# Designing a minibinder against a polyketide cyclase/dehydrase/lipid transport protein

The binder covers a patch of the target where a largely hydrophobic helical stretch lies beside strands and loops bearing positively charged side chains. The target is an Actinomycetes polyketide cyclase/dehydrase/lipid transport protein, possibly a single domain of it, and the binder is a helical minibinder of 67 residues.

Target sequence: MTVLLRAIETSAPTEAVARYLTDFTTAEAWDPGTVSCRRLDEGPVRVGSRFENVSRFRGRETTLVYRLTELVPGVRVTFIGDNKTVTTIDDLHFEPLSTGCRVRYQVDFRFKGLARLAVPFLRPSLEHLADAGAARMKTVLDALPT

Starting binder: MRLTPEQQRRLKYLLGVPVRTLGDLKRAQRRIAENIPAISEEVFRKYDEDPEYYEELVREAMELLAQ

All structures and outcomes here are computed predictions, and none has been checked by experiment. Each candidate carries mutations in the binder and is compared with the template, the best design up to that point.

## 1. F44D

Phe44, in the binder's third helix, packs against target Lys84 and Thr85. In the F44D variant, the predicted hold on the target is essentially unchanged, so the template stays. Asp44 forms a salt bridge with Lys84, and binder Ile39 picks up the Thr85 contact. The new charge pair may roughly repay the lost aromatic packing.

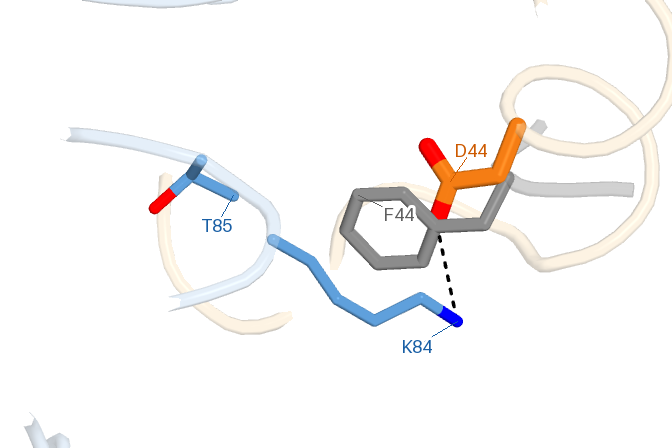
F44D beside target Lys84 and Thr85, with the old side chain in gray, the new one in orange and target residues in blue. The close-ups each come from a single predicted structure, whose polar contacts are dashed; the description keeps to bonds found in a majority of the models.

## 2. A33E + F44V

Ala33, in the binder's second helix, rests on target Ala118 and Phe121, while Phe44 lies against target Lys84 and Thr85. The double substitution sharply reduces predicted affinity and is dropped. No reliable bound arrangement emerges. A long, charged glutamate may fit poorly on the nonpolar surface that alanine covers, but its effect cannot be separated from that of Val44.

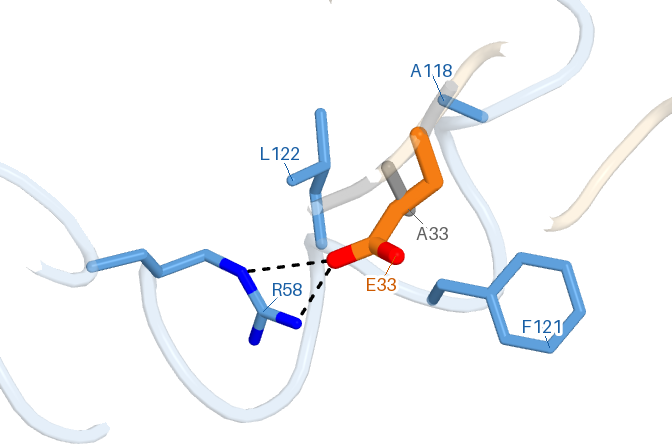
A33E with target Arg58, Ala118, Phe121 and Leu122.

## 3. Q29F

Gln29, also in the second helix, hydrogen-bonds to the backbone of target Leu117 and lies against Phe121. According to the prediction, Q29F makes the binder far worse at holding the target, and it is set aside. The model cannot place this candidate with confidence. Phenylalanine might seem suited to such hydrophobic neighbors, but its side chain cannot make the hydrogen bond, and the ring may be too bulky.

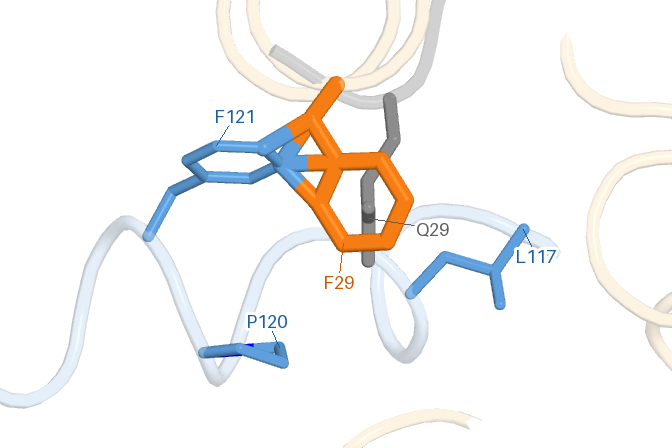
Q29F with target Leu117, Pro120 and Phe121.

## 4. P37F

Pro37 sits in the loop between the binder's second and third helices and touches target Arg60. The modelled effect of P37F is a large improvement, and this candidate becomes the template. Phe37 packs against target Phe57, Thr62 and Thr85. The ring probably buries strand and loop surface that the compact proline cannot reach.

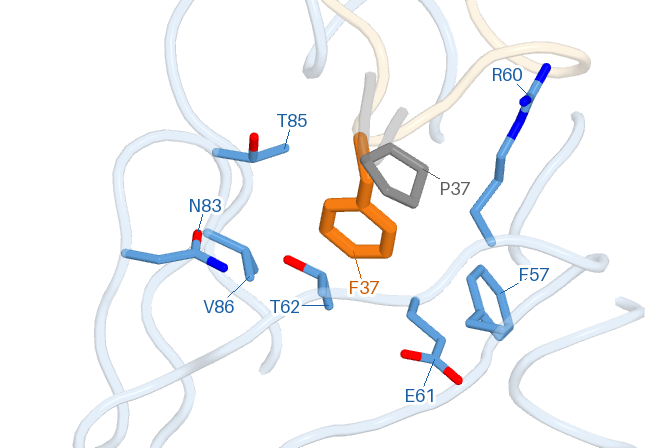
P37F among target residues including Phe57, Arg60, Thr62 and Thr85.

## 5. F37P + M62E

Binder Phe37 covers target Phe57, Thr62 and Thr85, and Met62, in the fourth helix, lies on target Arg116 and Leu117. Introduce F37P + M62E and the predicted result is a steep decline in binding, so the template is kept. Pro37 falls back to touching Arg60, while Glu62 forms a salt bridge with Arg116 and still meets Leu117. Undoing P37F could well explain the loss. The salt bridge does not make up for it, though M62E alone remains untested.

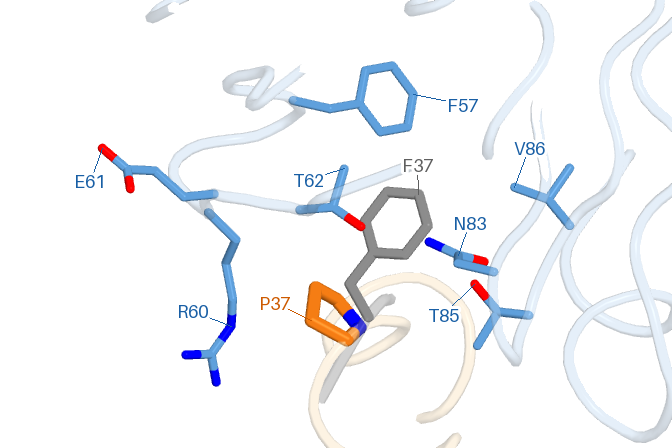
F37P among target residues including Phe57, Arg60, Thr62 and Thr85.

## 6. I36V

Ile36, in the same binder loop, contacts target Thr85, Ala115 and Leu122. In the I36V variant, the computed hold is about the same, and the template does not change. Valine retains only Ala115, and binder Asn35 trades its hydrogen bond to target Arg60 for packing. The position seems to tolerate a smaller side chain with the same branching next to the backbone.

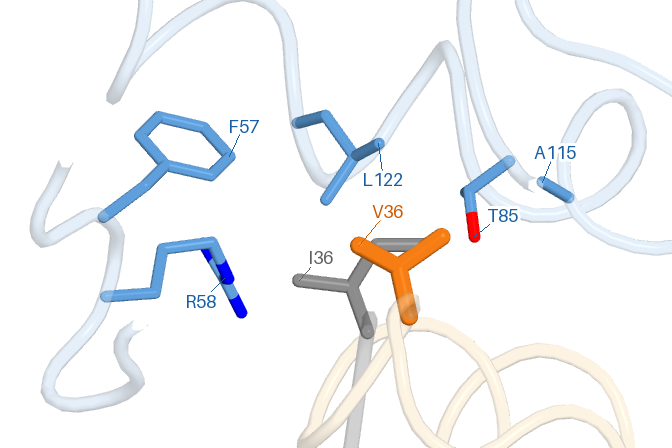
I36V with target residues including Thr85, Ala115 and Leu122.

## 7. N35K + A61S

Asn35, in the binder loop, hydrogen-bonds to target Arg60, and Ala61, in the fourth helix, touches target Leu117. These substitutions greatly reduce predicted affinity and are not kept. The complex has no dependable modelled structure. Lysine could be repelled by Arg60, and serine puts a hydroxyl beside a leucine, so either or both may be responsible.

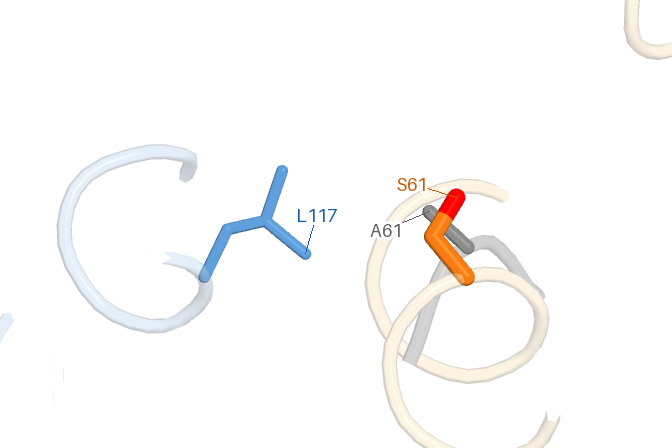
A61S next to target Leu117.

## 8. V43Q + F44E

In the binder's third helix, Val43 touches target Leu114 and Phe44 packs against target Lys84. According to the prediction, V43Q + F44E makes the binder better at holding the target, and both mutations enter the template. Gln43 keeps the Leu114 contact, while Glu44 both packs against Lys84 and forms a salt bridge with it. Binder Glu41 gives up its own bridge to that lysine, Ile39 shifts from target Ala115 to Lys84, and Asn35 gains packing on target Arg60.

Glutamate may suit Lys84 by combining charge with enough length to lie along it. However, aspartate here was neutral on an earlier template, and neither new mutation is tested alone, so the gain belongs to the pair.

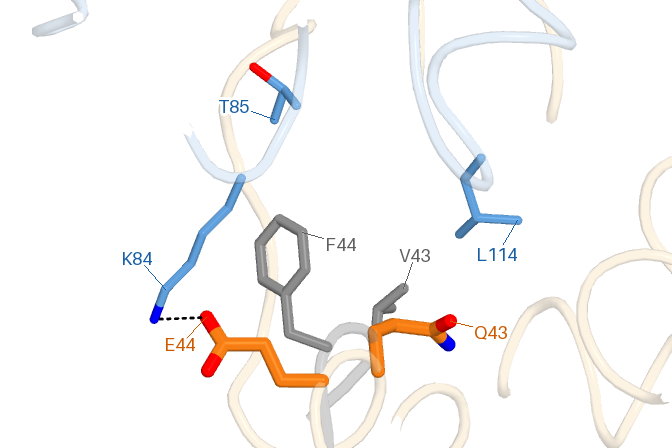
V43Q + F44E with target Lys84, Thr85 and Leu114.

## 9. N35Q + A61R

Binder Asn35 now both packs against target Arg60 and hydrogen-bonds to it, and Ala61 still touches target Leu117. The predicted effect of N35Q + A61R is a severe impairment, leaving the template in place. No trustworthy binding position is found. Glutamine may be too long for the geometry at Arg60, or arginine too large and polar beside Leu117. As in candidate 7, the two positions change together and cannot be told apart.

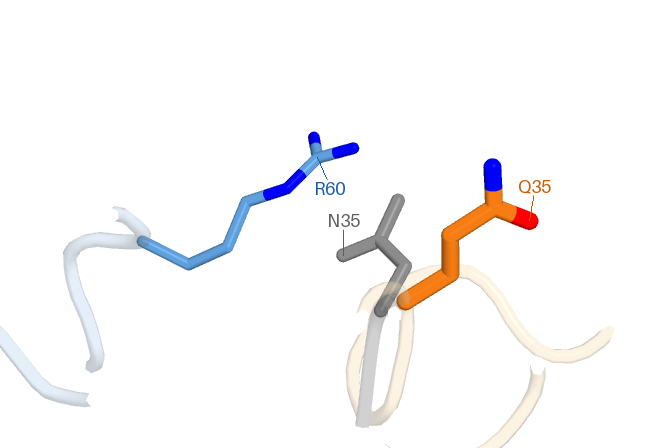
N35Q next to target Arg60.

## 10. R59D

Arg59, in the binder's fourth helix, has no consistent contact with the target. Introduce R59D and the model gives an improvement in binding, making this the new template. Asp59 forms a salt bridge with target Arg116, which binder Glu55 also pairs with. Elsewhere, binder Gln29 gains packing on target Leu117, and Ile36 on target Thr85 and Phe111. The charge reversal probably replaces repulsion near Arg116 with attraction.

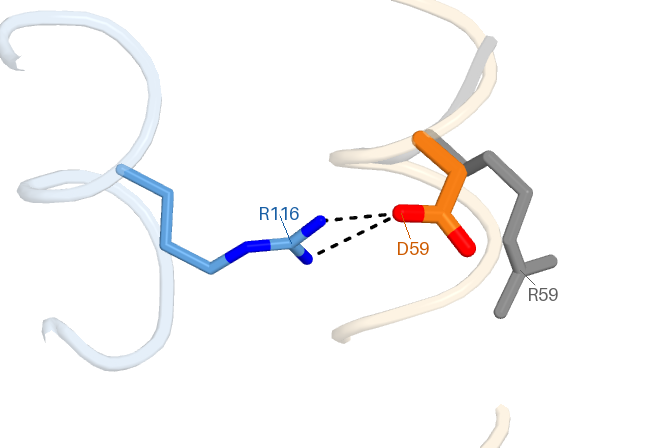
R59D next to target Arg116.

## 11. E34K

Glu34, at the end of the binder's second helix, hydrogen-bonds through its backbone to target Arg60. In the E34K variant, the predicted hold is much as before, and the template stands. Lys34 only grazes Arg60. Because the original contact uses the backbone, side-chain charge probably matters little here.

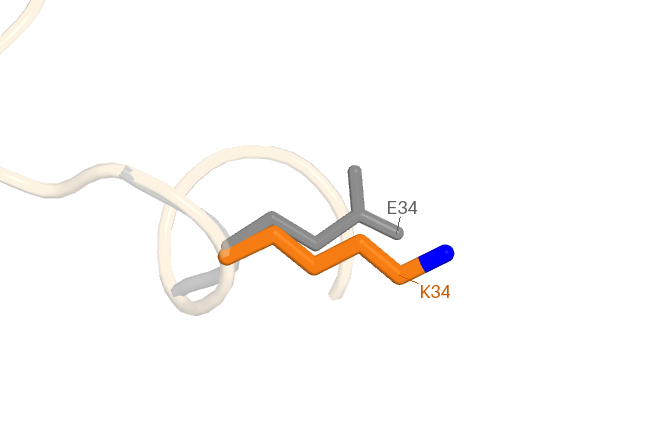
E34K, with no target residue close enough to be drawn.

## 12. Q29D + V58N

Binder Gln29 hydrogen-bonds to the backbone of target Leu117 and packs against Leu117 and Phe121. Val58, in the binder's fourth helix, covers target Gly113, Arg116 and Leu117. The paired substitution strongly reduces predicted affinity and is discarded.

Asp29 keeps the packing but loses the hydrogen bond, while Asn58 bonds to the Gly113 backbone, stays on Leu117 and leaves Arg116. Among other shifts, binder Leu15 loses target Leu114, and Ile36 loses target Thr85 and Phe111. Aspartate, like phenylalanine, has no side-chain hydrogen-bond donor, which fits a need for one at position 29. Making position 58 polar may be costly too.

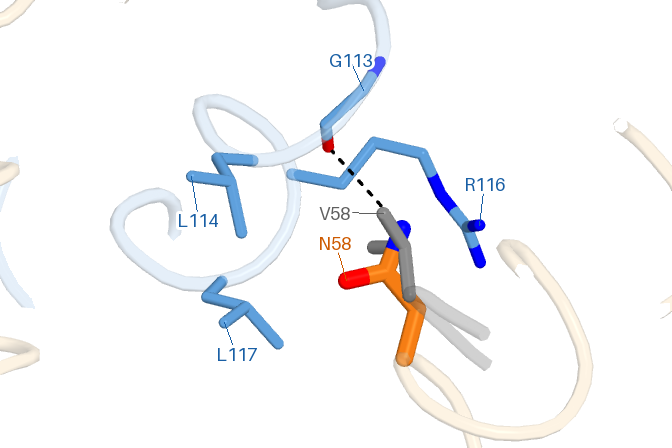
V58N with target Gly113, Leu114, Arg116 and Leu117.

## 13. N35L + I39E

In the binder loop, Asn35 lies against target Arg60 and Ile39 against target Lys84. According to the prediction, N35L + I39E makes the binder much worse at holding the target, so neither is carried forward. Both new residues lack stable target contacts, and Glu39 forms no salt bridge with Lys84. Binder Phe37 also loses target Glu61, and Glu55 loses its backbone hydrogen bond to target Arg116. The loop may sit differently, though which mutation would cause that is unresolved.

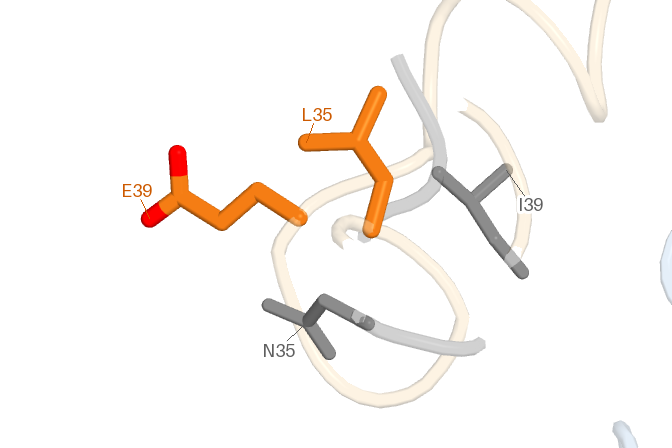
N35L + I39E, with the old binder laid onto the new pose and no target residue near enough to be drawn.

## 14. E34D

Binder Glu34 reaches target Arg60 through a backbone hydrogen bond. In the model, E34D is a probable wash, and the template is retained. Asp34 preserves that bond. Binder Asn35 regains its hydrogen bond to Arg60, while Ile36 loses target Thr85 and Phe111. Together with E34K, this suggests that the side chain at position 34 contributes little.

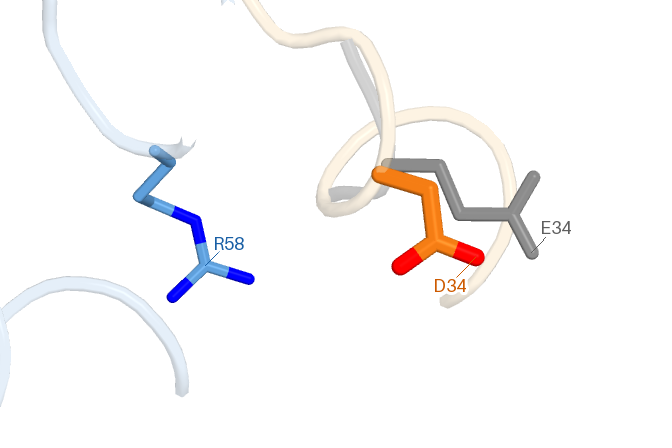
E34D near target Arg58.

## 15. L65F

Leu65, near the end of the binder's fourth helix, only brushes target Leu117. Introduce L65F and binding is predicted to decline, so leucine stays. The ring makes no closer contact. Meanwhile binder Leu15, Gln29 and Ile36 lose packing on target Leu114, Leu117 and Thr85, respectively. The extra bulk may shift the binder slightly, but the local contacts do not explain the loss.

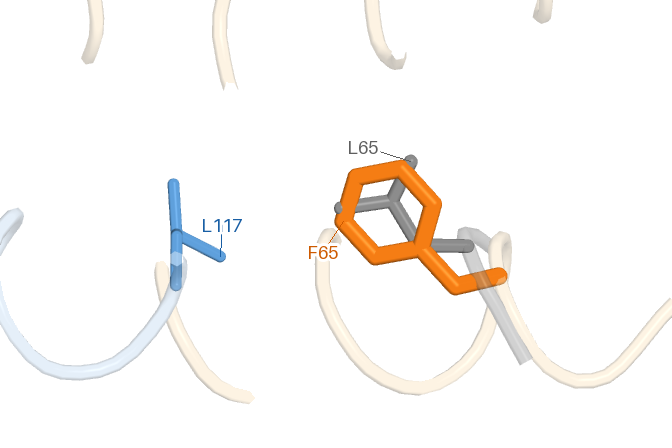
L65F near target Leu117.

## 16. I36L

Binder Ile36 now packs against target Phe57, Thr85, Phe111 and Leu122. In the I36L variant, the predicted hold is weaker, and the mutation is not adopted. Leucine keeps Phe57 and Leu122 but exchanges Thr85 and Phe111 for Ala115. Binder Leu15 and Asn35 lose packing on target Leu114 and Arg60, and Ala33 loses a backbone hydrogen bond to target Arg58. Since valine was tolerated on an earlier template despite fewer contacts, branching next to the backbone may matter more than size.

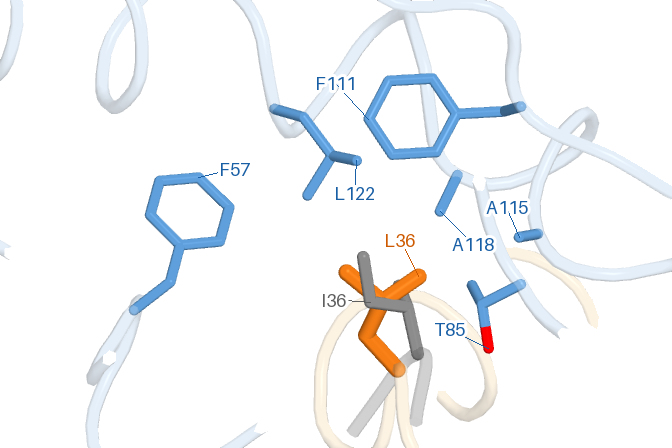
I36L with target residues including Phe57, Thr85, Phe111, Ala115 and Leu122.

## The resulting design

The best design is candidate 10, which carries P37F + V43Q + F44E + R59D. It is predicted to bind far better than the starting design, and its interface is modelled with confidence.

Final binder: MRLTPEQQRRLKYLLGVPVRTLGDLKRAQRRIAENIFAISEEQERKYDEDPEYYEELVDEAMELLAQ

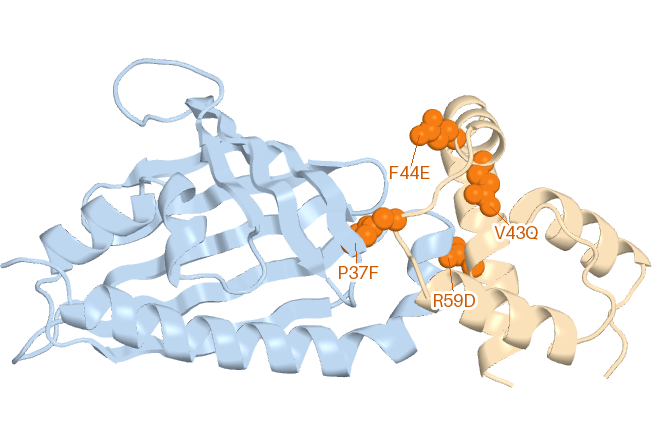
The whole final complex, with the target in pale blue, the binder in pale orange and side chains that differ from the start as orange spheres.

## What this target wants from a binder

The predictions favor a hydrophobic anchor in the binder loop. Phe37, spread over target Phe57, Thr62 and Thr85, gives the largest gain, and its neighbor at position 36 does best as isoleucine or valine. Along the target's helical stretch, binder Leu14, Leu15, Ile32, Ala33, Val58 and Met62 supply nonpolar cover for Leu114, Leu117 and Phe121. Gln29 adds a hydrogen bond to the Leu117 backbone that appears worth preserving.

The predictions also favor well-placed acidic side chains: binder Glu55 and Asp59 at target Arg116, and Glu44, introduced together with Gln43, at target Lys84. A salt bridge alone does not guarantee a gain, and binder position 34 accepts either charge.

In the binder, the predictions argue against phenylalanine at 29 or 65, leucine at 36 and proline at 37. Replacing Ala33, Asn35, Ile39, Val58 or Ala61 also looks risky, although those positions were changed only in pairs.